# Side-chain replacements in an antibody Fv against flavodoxin

The target was bacterial flavodoxin: MKIGLFYGTTSAATEEVANLIQENLESCEVELFDIYKEPLEKISEFENIIIGCPTWDIGLLQEDWRSKFDELDSIDFSNKKVAYFGCGDQHVYSGTFLDALGTLEEKITAKGGSTIGLWPVDGYSFDYSKAQKDDKFVGLGIDNDNEPELTEERVEAWCKQIESEFA

The starting Fv, numbered sequentially along each chain: VH: QVQLVQSGAEVKKPGASVKVSCKASGYTFTDYLMHWVRQAPGQGLEWMGYIMPEFGGTKYAQNFQDRVTMTRDTSISTAYMELSRLRSDDTAVYYCARQEVEPVLGYIGYWGQGTTVTVSS VL: DIVMSQSPSSLSASVGDRVTITCKSSQSLFVSKLGLHKVAWYQQKPGKSPKLLIYWTNLLESGVPDRFSGSGSGTDFTLTISSLQPEDFATYYCQQFYGGRTFGQGTKLEIK

The predicted pose of the binder on its target:
């Protein structure tokens, strides 16, 4: 199974999680794309997509995703399955936790993408997130500021889930 | 100047519903969570929940989950709290209160004047 | 829900006294990135809305006199009034904002 993973990162934290995801998808061919270095048009080459984006400050998209956000309008996501992950701080930025995932998922779904990898909000302590729909986030939330000890088990569980959902 | 102005006092019978409004001014209504807190006569403060005005998402305290509905109208910067199946022990002053966002989030900073709801047979 | 246990429920003191009100949480409220706990303190006078005094354990809200201070260690938090004034007659509440919101039961401060 071929998977394109597209991520934006400022502090390398999202890149580290992207590498961990690639390692945990052992039966998949995961290609990593830093969207600063690579054109978003590469998304068209994949039916199975993972999107990684940290939430900046008070709910902002990471800088590279922000500068390329409108380019998503020219990509047809029909017949593509898309999983999302992102880093955030659920306590310091509790009112905008993972908002960037919600923003990206809304845009990509509007272009025909099918969201997979929904993740329970149970176990997190946040006030509000644009990424929340009912009892689940639209993707995997990682909080290395407050809960770094949970990152590996969260990624492992999520990878097993999305490997099944891509299939 | 931030202001939260609530609707007037209500008298209700058991089994009825009440809907309290809270009109916000002096800030961007959709940028801040709006909390609802009540206080029975001679009692302490009891958090009921909040609404996120931009999308209408809510979080309710467990004790109110079955009976409370929080809504808003962003065109008039107004939040609403509706409590159904009223009992005499729902007699209280009901407050709306705005959550602070800068730079550390999560605490309640500004309160409305309160709305007295009396539930009697 | 996170429980906030506040004590005493009431106390009487004289103008000029140092007053301490305590609150205990049922779990940690600590945020290591900031080195602070997610605790706030409110003052409520009869017939009025609550007023924020202190947030994030020990940060004073604008316009609050510096005789008010807050502290925290572990799951224990305190509000201190260093020299009680006549206008400090009120009920005081602690509140956690770590997960959901929960108020302490309140402390009624009466001036002798």
């Amino acid at each position: 199974m071929k998977i394109g993973l597209f991520y934006g990162t400022t502090s390398a934290a999202t890149e580290e999680v992207a590498n961990l995801i690639q390692e945990n998808l052992e039966s998949c061919e995961v290609e990593l794309f830093d969207i600063y270095k690579e054109p978003l048009e590469k998304i068209s080459e994949f039916e199975n997509i993972i999107i990684g984006c940290p939430t900046w400050d008070i709910g902002l998209l990471q800088e590279d995703w922000r500068s390329k956000f409108d380019e998503l309008d020219s990509i047809d996501f029909s017949n593509k399955k898309v999983a999302y992950f992102g880093c955030g701080d659920q306590h310091v930025y509790s009112g905008t936790f993972l908002d960037a995932l919600g923003t990206l998922e809304e845009k990509i779904t509007a272009k025909g993408g099918s969201t997979i990898g929904l993740w329970p909000v149970d176990g997190y302590s946040f006030d509000y997130s644009k990424a929340q729909k009912d009892d689940k986030f639209v993707g995997l939330g990682i909080d290395n500021d407050n809960e770094p000890e949970l990152t590996e088990e969260r990624v492992e569980a999520w990878c097993k889930q999305i490997e099944s959902e891509f299939a | 100047q931030v202001q939260l102005v609530q609707s007037g006092a209500e008298v209700k019978k058991p089994g009825a519903s009440v809907k309290v409004s809270c009109k916000a001014s002096g800030y961007t209504f959709t940028d801040y969570l709006m909390h609802w807190v009540r206080q029975a006569p001679g009692q302490g403060l009891e958090w009921m929940g909040y609404i996120m005005p931009e999308f209408g998402g809510t979080k309710y305290a467990q004790n109110f989950q079955d009976r409370v509905t929080m809504t808003r109208d962003t065109s008039i910067s107004t939040a609403y709290m509706e409590l159904s199946r009223l009992r005499s022990d729902d007699t209280a002053v009901y407050y709306c209160a705005r959550q602070e966002v800068e730079p550390v989030l999560g605490y309640i900073g500004y309160w409305g004047q309160g709305t007295t709801v009396t539930v009697s047979s | 829900d996170i429980v906030m246990s506040q004590s005493p429920s009431s106390l009487s003191a004289s103008v000029g006294d140092r007053v301490t009100i305590t609150c205990k949480s049922s779990q940690s409220l600590f945020v290591s990135k900031l080195g602070l706990h997610k605790v706030a303190w409110y003052q409520q006078k009869p017939g009025k809305s609550p007023k924020l005094l202190i947030y994030w354990t020990n940060l004073l809200e604008s316009g609050v006199p510096d005789r008010f201070s807050g502290s925290g260690s572990g799951t224990d938090f305190t509000l201190t009034i260093s020299s009680l004034q006549p206008e400090d007659f009120a009920t005081y509440y602690c509140q956690q904002f770590y997960g959901g919101r929960t108020f302490g039961q309140g402390t009624k401060l009466e001036i002798k």

All structures and outcomes below came from comparing computer predictions, not from measurement.

## VL Ser32 to Ile, Lys33 to Tyr and Tyr98 to Asn

VL Ser32 grazed target Asp145, VL Lys33 formed salt bridges with target Asp89 and Asp145, and VL Tyr98 hydrogen-bonded to target His91. Versus the starting design, the first incumbent, this variant was predicted to bind more weakly. No reliable pose emerged, possibly because those polar bonds were removed.

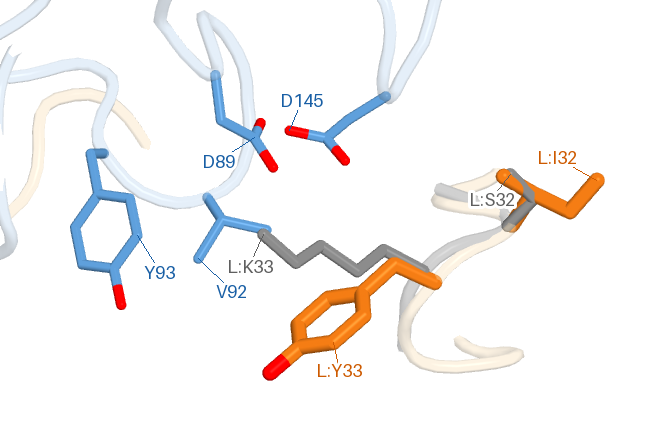
VL Lys33 to Tyr and Ser32 to Ile, overlaid on the earlier pose, with old side chains gray, new ones orange, and target Asp89, Val92, Tyr93 and Asp145 blue. Each close-up shows one of several predicted models, with close polar atoms joined by dashes; the discussion ignores those that don't recur across predictions.

## VH Pro103 to Gly and VL Gly99 to Asp

VH Pro103 brushed target Val92 and Tyr93, while VL Gly99 had no steady partner. With both replacements included, the binder was expected to underperform the incumbent. Its placement was uncertain; losing the rigid proline may have loosened CDR-H3.

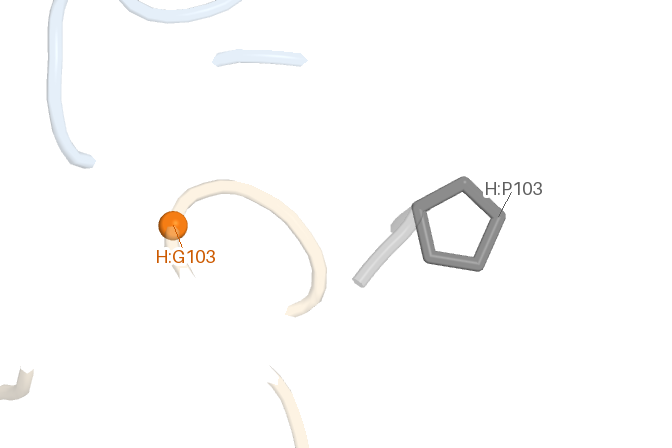
VH Pro103 to Gly, overlaid on the earlier pose, with no target residue near enough to draw.

## VH Gly57 to Leu and Gly106 to Thr

VH Gly57 made no consistent contact, and VH Gly106 just reached target Asp127. The pair amounted to a neutral change in predicted binding and was not kept. Leucine skimmed target Gln132, and threonine target Ser94, Gly95 and Asp127. These touches were perhaps too light to matter, or the two effects cancelled.

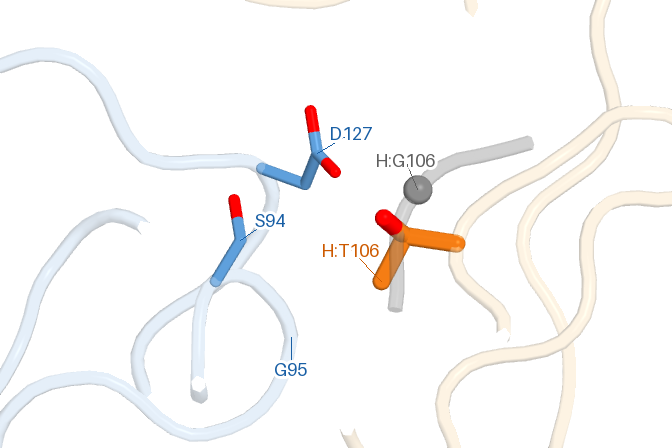
VH Gly106 to Thr beside target Ser94, Gly95 and Asp127.

## VL Lys33 to Asn, Lys38 to Ser and Tyr98 to Ser

VL Lys33 paired with two target aspartates, while VL Lys38 and Tyr98 hydrogen-bonded to target His91. The variant's computed interface was likely worse than the incumbent's. It found no dependable pose, and the short, neutral side chains probably could not maintain those interactions.

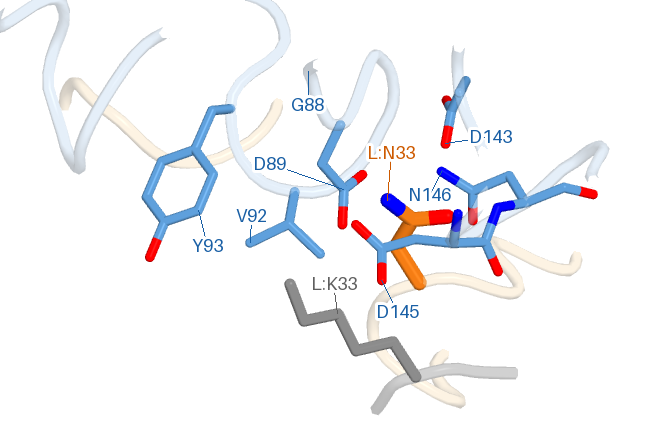
VL Lys33 to Asn, overlaid on the earlier pose, with target Gly88, Asp89, Val92, Tyr93, Asp143, Asp145 and Asn146.

## VH Gly57 to Leu

VH Gly57, which lacked a steady partner, was replaced alone. Against flavodoxin, this made for a worse predicted binder. There was no trustworthy pose to explain why, but the comparison suggested that VH Thr106 had offset leucine's cost in the earlier pair.

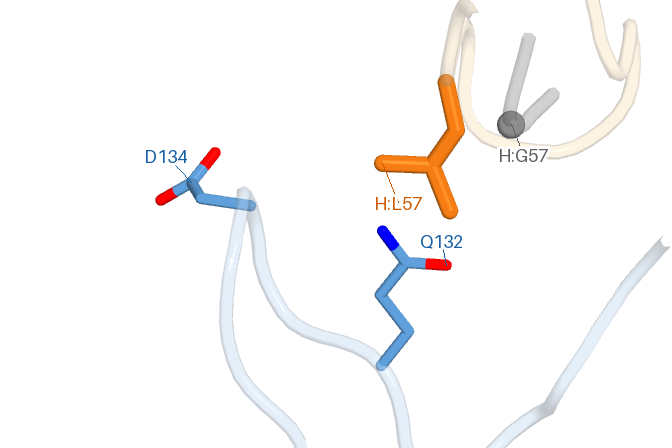
VH Gly57 to Leu beside target Gln132 and Asp134.

## VH Gly106 to Thr and VL Gly99 to Asp

Of these glycines, only VH Gly106 touched the target, faintly, at Asp127. After both replacements, the binder showed a predicted gain in affinity and became the incumbent. VH Thr106 grazed target Ser94 and Asp127, and VL Asp99 rested against target Ser125. Added contact or stiffer loops may have helped, although the same aspartate had not rescued VH Pro103 to Gly.

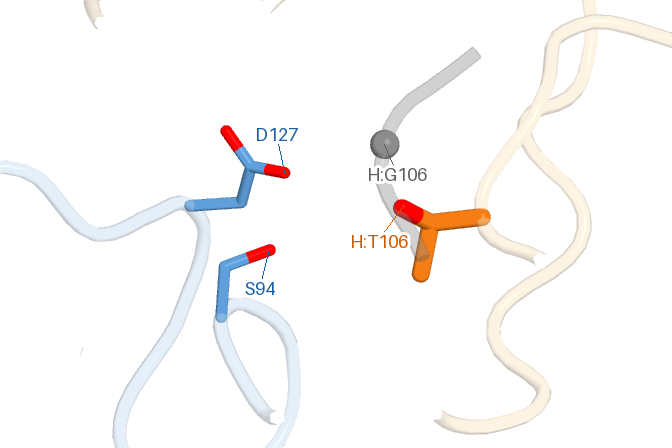
VH Gly106 to Thr beside target Ser94 and Asp127.

## VL Lys38 to Ser

VL Lys38 lay against target His91 and hydrogen-bonded to its backbone. Versus the new incumbent, the variant was predicted to bind far more weakly. It could not be placed reliably. Serine was presumably too short to supply either the bond or the packing.

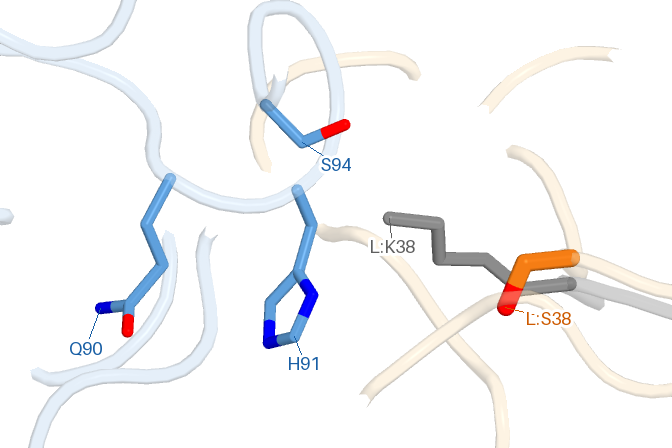
VL Lys38 to Ser, overlaid on the earlier pose, with target Gln90, His91 and Ser94.

## VH Leu33 to His and VL Lys33 to His

VH Leu33 packed against target Asp127, and VL Lys33 bridged target Asp89 and Asp145. As long as it carried both histidines, the binder was expected to trail the incumbent badly. No clear pose formed. Mostly uncharged histidine probably served the acidic pair poorly, though the VH replacement may also have contributed.

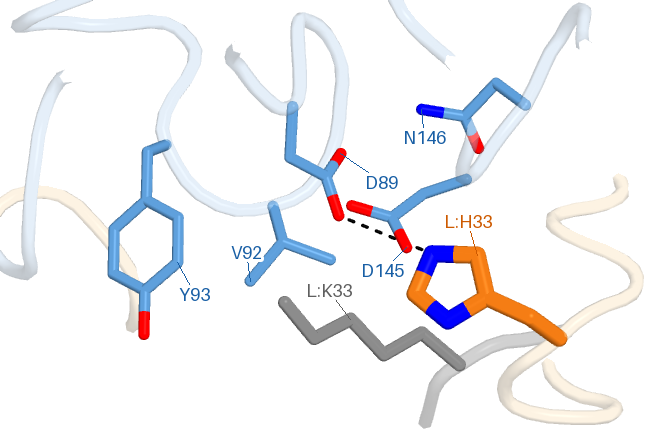
VL Lys33 to His beside target Asp89, Val92, Tyr93, Asp145 and Asn146.

## VH Pro103 to Trp and VL Tyr98 to Glu

VH Pro103 now sat against target Ile58 and Tyr93, while VL Tyr98 held target His91. The pair was best read as a large downgrade to predicted binding. The pose was unresolved; tryptophan may have crowded its site, while glutamate offered the histidine no aromatic surface.

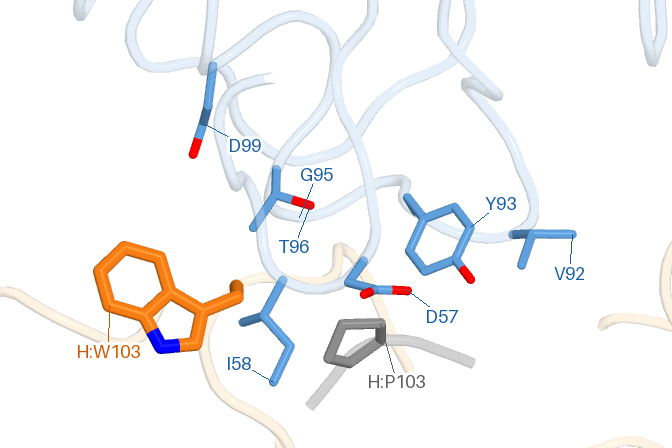
VH Pro103 to Trp, overlaid on the earlier pose, with target Asp57, Ile58, Val92, Tyr93, Gly95, Thr96 and Asp99.

## VH Tyr50 to Val

VH Tyr50 leaned on target Asp127 and hydrogen-bonded to its backbone. The computed interface with valine was likely better than the incumbent's, and the replacement was carried forward.

Valine only grazed target Asp127. However, VH Lys59 gained a hydrogen bond to the target Phe126 backbone, VH Phe55 reached target Lys130, and VH Leu33 shifted from target Asp127 to Tyr128. This resettling apparently outweighed the losses, which included VL Lys33's packing against target Val92.

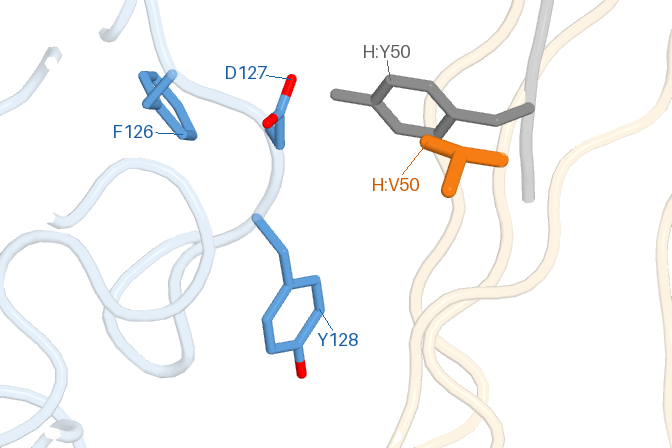
VH Tyr50 to Val beside target Phe126, Asp127 and Tyr128.

## VH Gly57 to Leu and Pro103 to Gly

VH Gly57 brushed target Tyr128, and VH Pro103 contacted target Ile58 and Tyr93. Together, the replacements made for a far worse predicted binder. No convincing pose appeared, and the probable cost of losing proline could not be separated from leucine's effect.

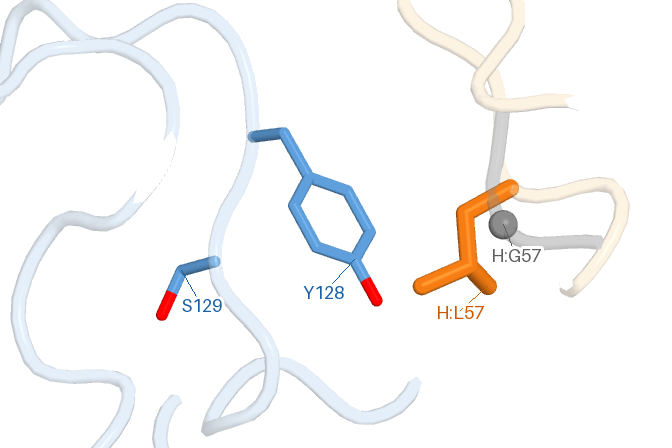
VH Gly57 to Leu beside target Tyr128 and Ser129.

## VH Val50 to Tyr, Phe55 to Asp and Gly57 to Leu

VH Val50 skimmed target Asp127, VH Phe55 lay against target Tyr128 and Lys130, and VH Gly57 grazed that tyrosine. After these replacements, the binder gained predicted affinity and became the incumbent.

VH Tyr50 regained its backbone bond, VH Asp55 hydrogen-bonded to target Tyr128, and VH Leu57 packed against target Gln132. VH Lys59 lost its bond, and VL Lys33 shifted its packing from target Asp145 to Val92. Given its earlier results, leucine's value seemed to depend on its neighbours.

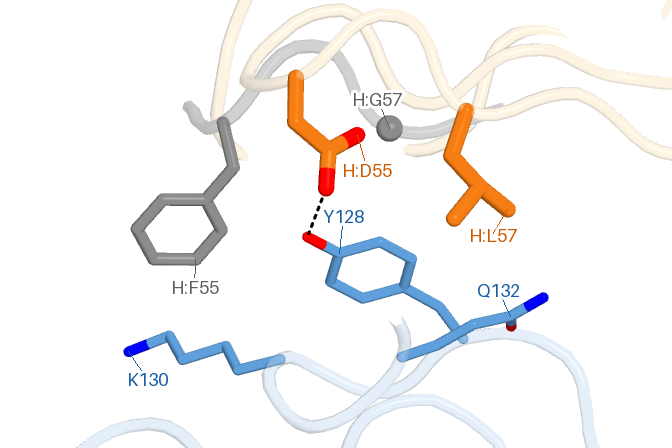
VH Phe55 to Asp and Gly57 to Leu beside target Tyr128, Lys130 and Gln132.

## VL Lys33 to Tyr, Tyr98 to His and Asp99 to Ile

The original VL residues engaged, respectively, the target's Asp89 and Asp145 pair, His91 and Ser125. Versus the incumbent, the variant was modelled as binding far more weakly. Its position was uncertain, and the missing salt bridges were one plausible cause.

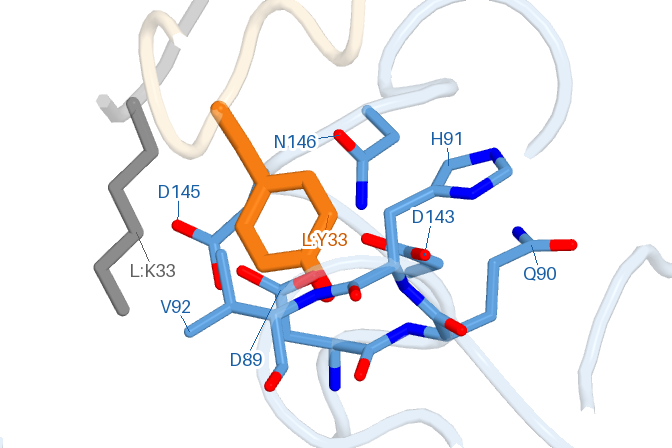
VL Lys33 to Tyr, overlaid on the earlier pose, with target Asp89, Gln90, His91, Val92, Asp143, Asp145 and Asn146.

## VH Leu57 to Thr, VL Val31 to Leu and VL Lys38 to Ser

VH Leu57 contacted target Gln132, while VL Val31 and Lys38 both met target His91. With all three replacements included, the binder was expected to fall far behind the incumbent. It lacked a reliable pose. The serine, already damaging alone, could have accounted for this.

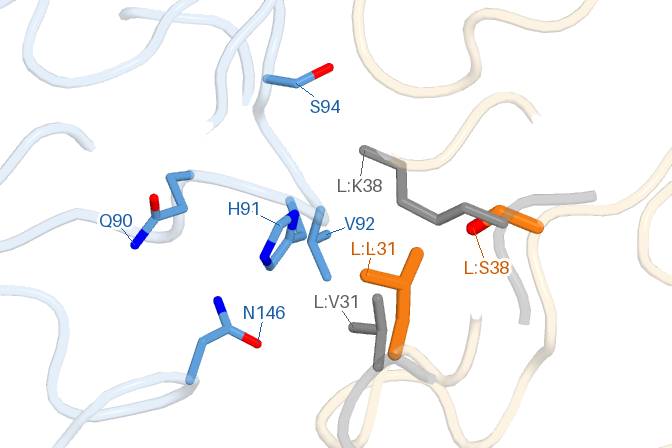
VL Val31 to Leu and Lys38 to Ser beside target Gln90, His91, Val92, Ser94 and Asn146.

## VH Met52 to Phe and Pro103 to Phe

VH Met52 rested on target Tyr128, and VH Pro103 on target Ile58 and Tyr93. The pair counted as a severe downgrade to predicted binding. The pose shifted: VH Phe52 still met target Tyr128, but VH Phe103 only brushed target Ile58 and Val92. The rings may have been too bulky for the earlier fit.

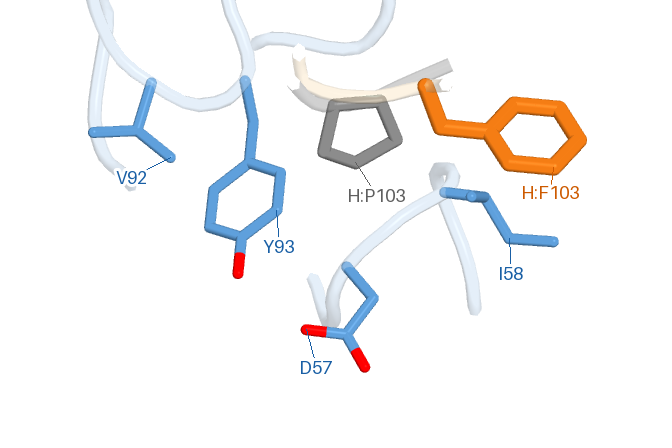
VH Pro103 to Phe beside target Asp57, Ile58, Val92 and Tyr93.

## VH Leu33 to Val

VH Leu33 lightly touched target Asp127 and Tyr128. The computed interface with valine was likely far worse than the incumbent's. Valine packed against target Tyr128, but VH Gln99 lost its hydrogen bond to target Asp127, suggesting that leucine had helped align those partners.

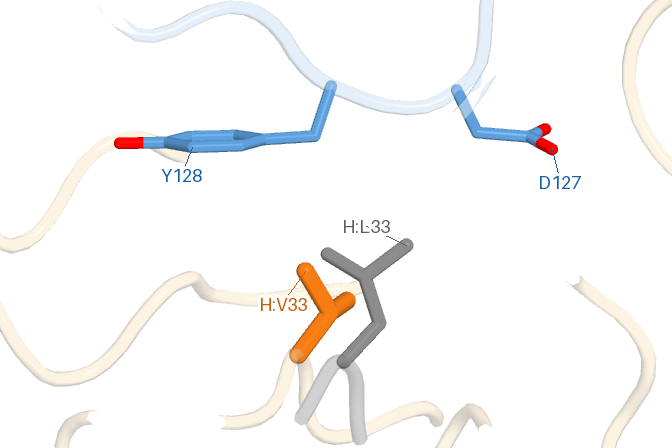
VH Leu33 to Val beside target Asp127 and Tyr128.

## The final design and the target's preferences

The best design carried VH Phe55 to Asp, Gly57 to Leu and Gly106 to Thr, plus VL Gly99 to Asp. Its predicted binding ranked far above the start's, with moderate confidence in the interface.

Its sequence: VH: QVQLVQSGAEVKKPGASVKVSCKASGYTFTDYLMHWVRQAPGQGLEWMGYIMPEDGLTKYAQNFQDRVTMTRDTSISTAYMELSRLRSDDTAVYYCARQEVEPVLTYIGYWGQGTTVTVSS VL: DIVMSQSPSSLSASVGDRVTITCKSSQSLFVSKLGLHKVAWYQQKPGKSPKLLIYWTNLLESGVPDRFSGSGSGTDFTLTISSLQPEDFATYYCQQFYDGRTFGQGTKLEIK

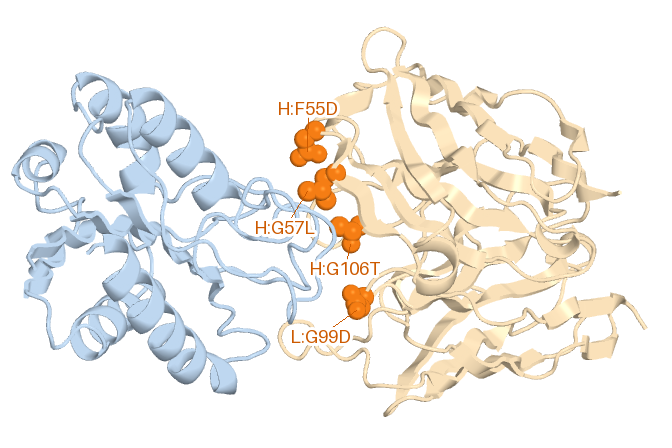
The final complex, with flavodoxin pale blue, the Fv pale orange and side chains differing from the start as orange spheres.

In VL, the predictions favored long, positive side chains: Lys33 for target Asp89 and Asp145, and Lys38 for the target His91 backbone, with aromatic VL Tyr98 alongside. Around target Asp127, they favored retaining VL Arg101's salt bridge and VH Gln99's hydrogen bond, apparently supported by VH Leu33. VH position 50 accepted tyrosine or valine. VH Met52 and polar Asp55 met target Tyr128, while compact VH Pro103 suited target Ile58 and Tyr93.

The clearest replacements to avoid were VL Lys38 to Ser, VH Leu33 to Val and unaccompanied VH Gly57 to Leu. The predictions also disfavored replacing VL Lys33, VL Tyr98 or VH Pro103, though these were only ever changed in combinations.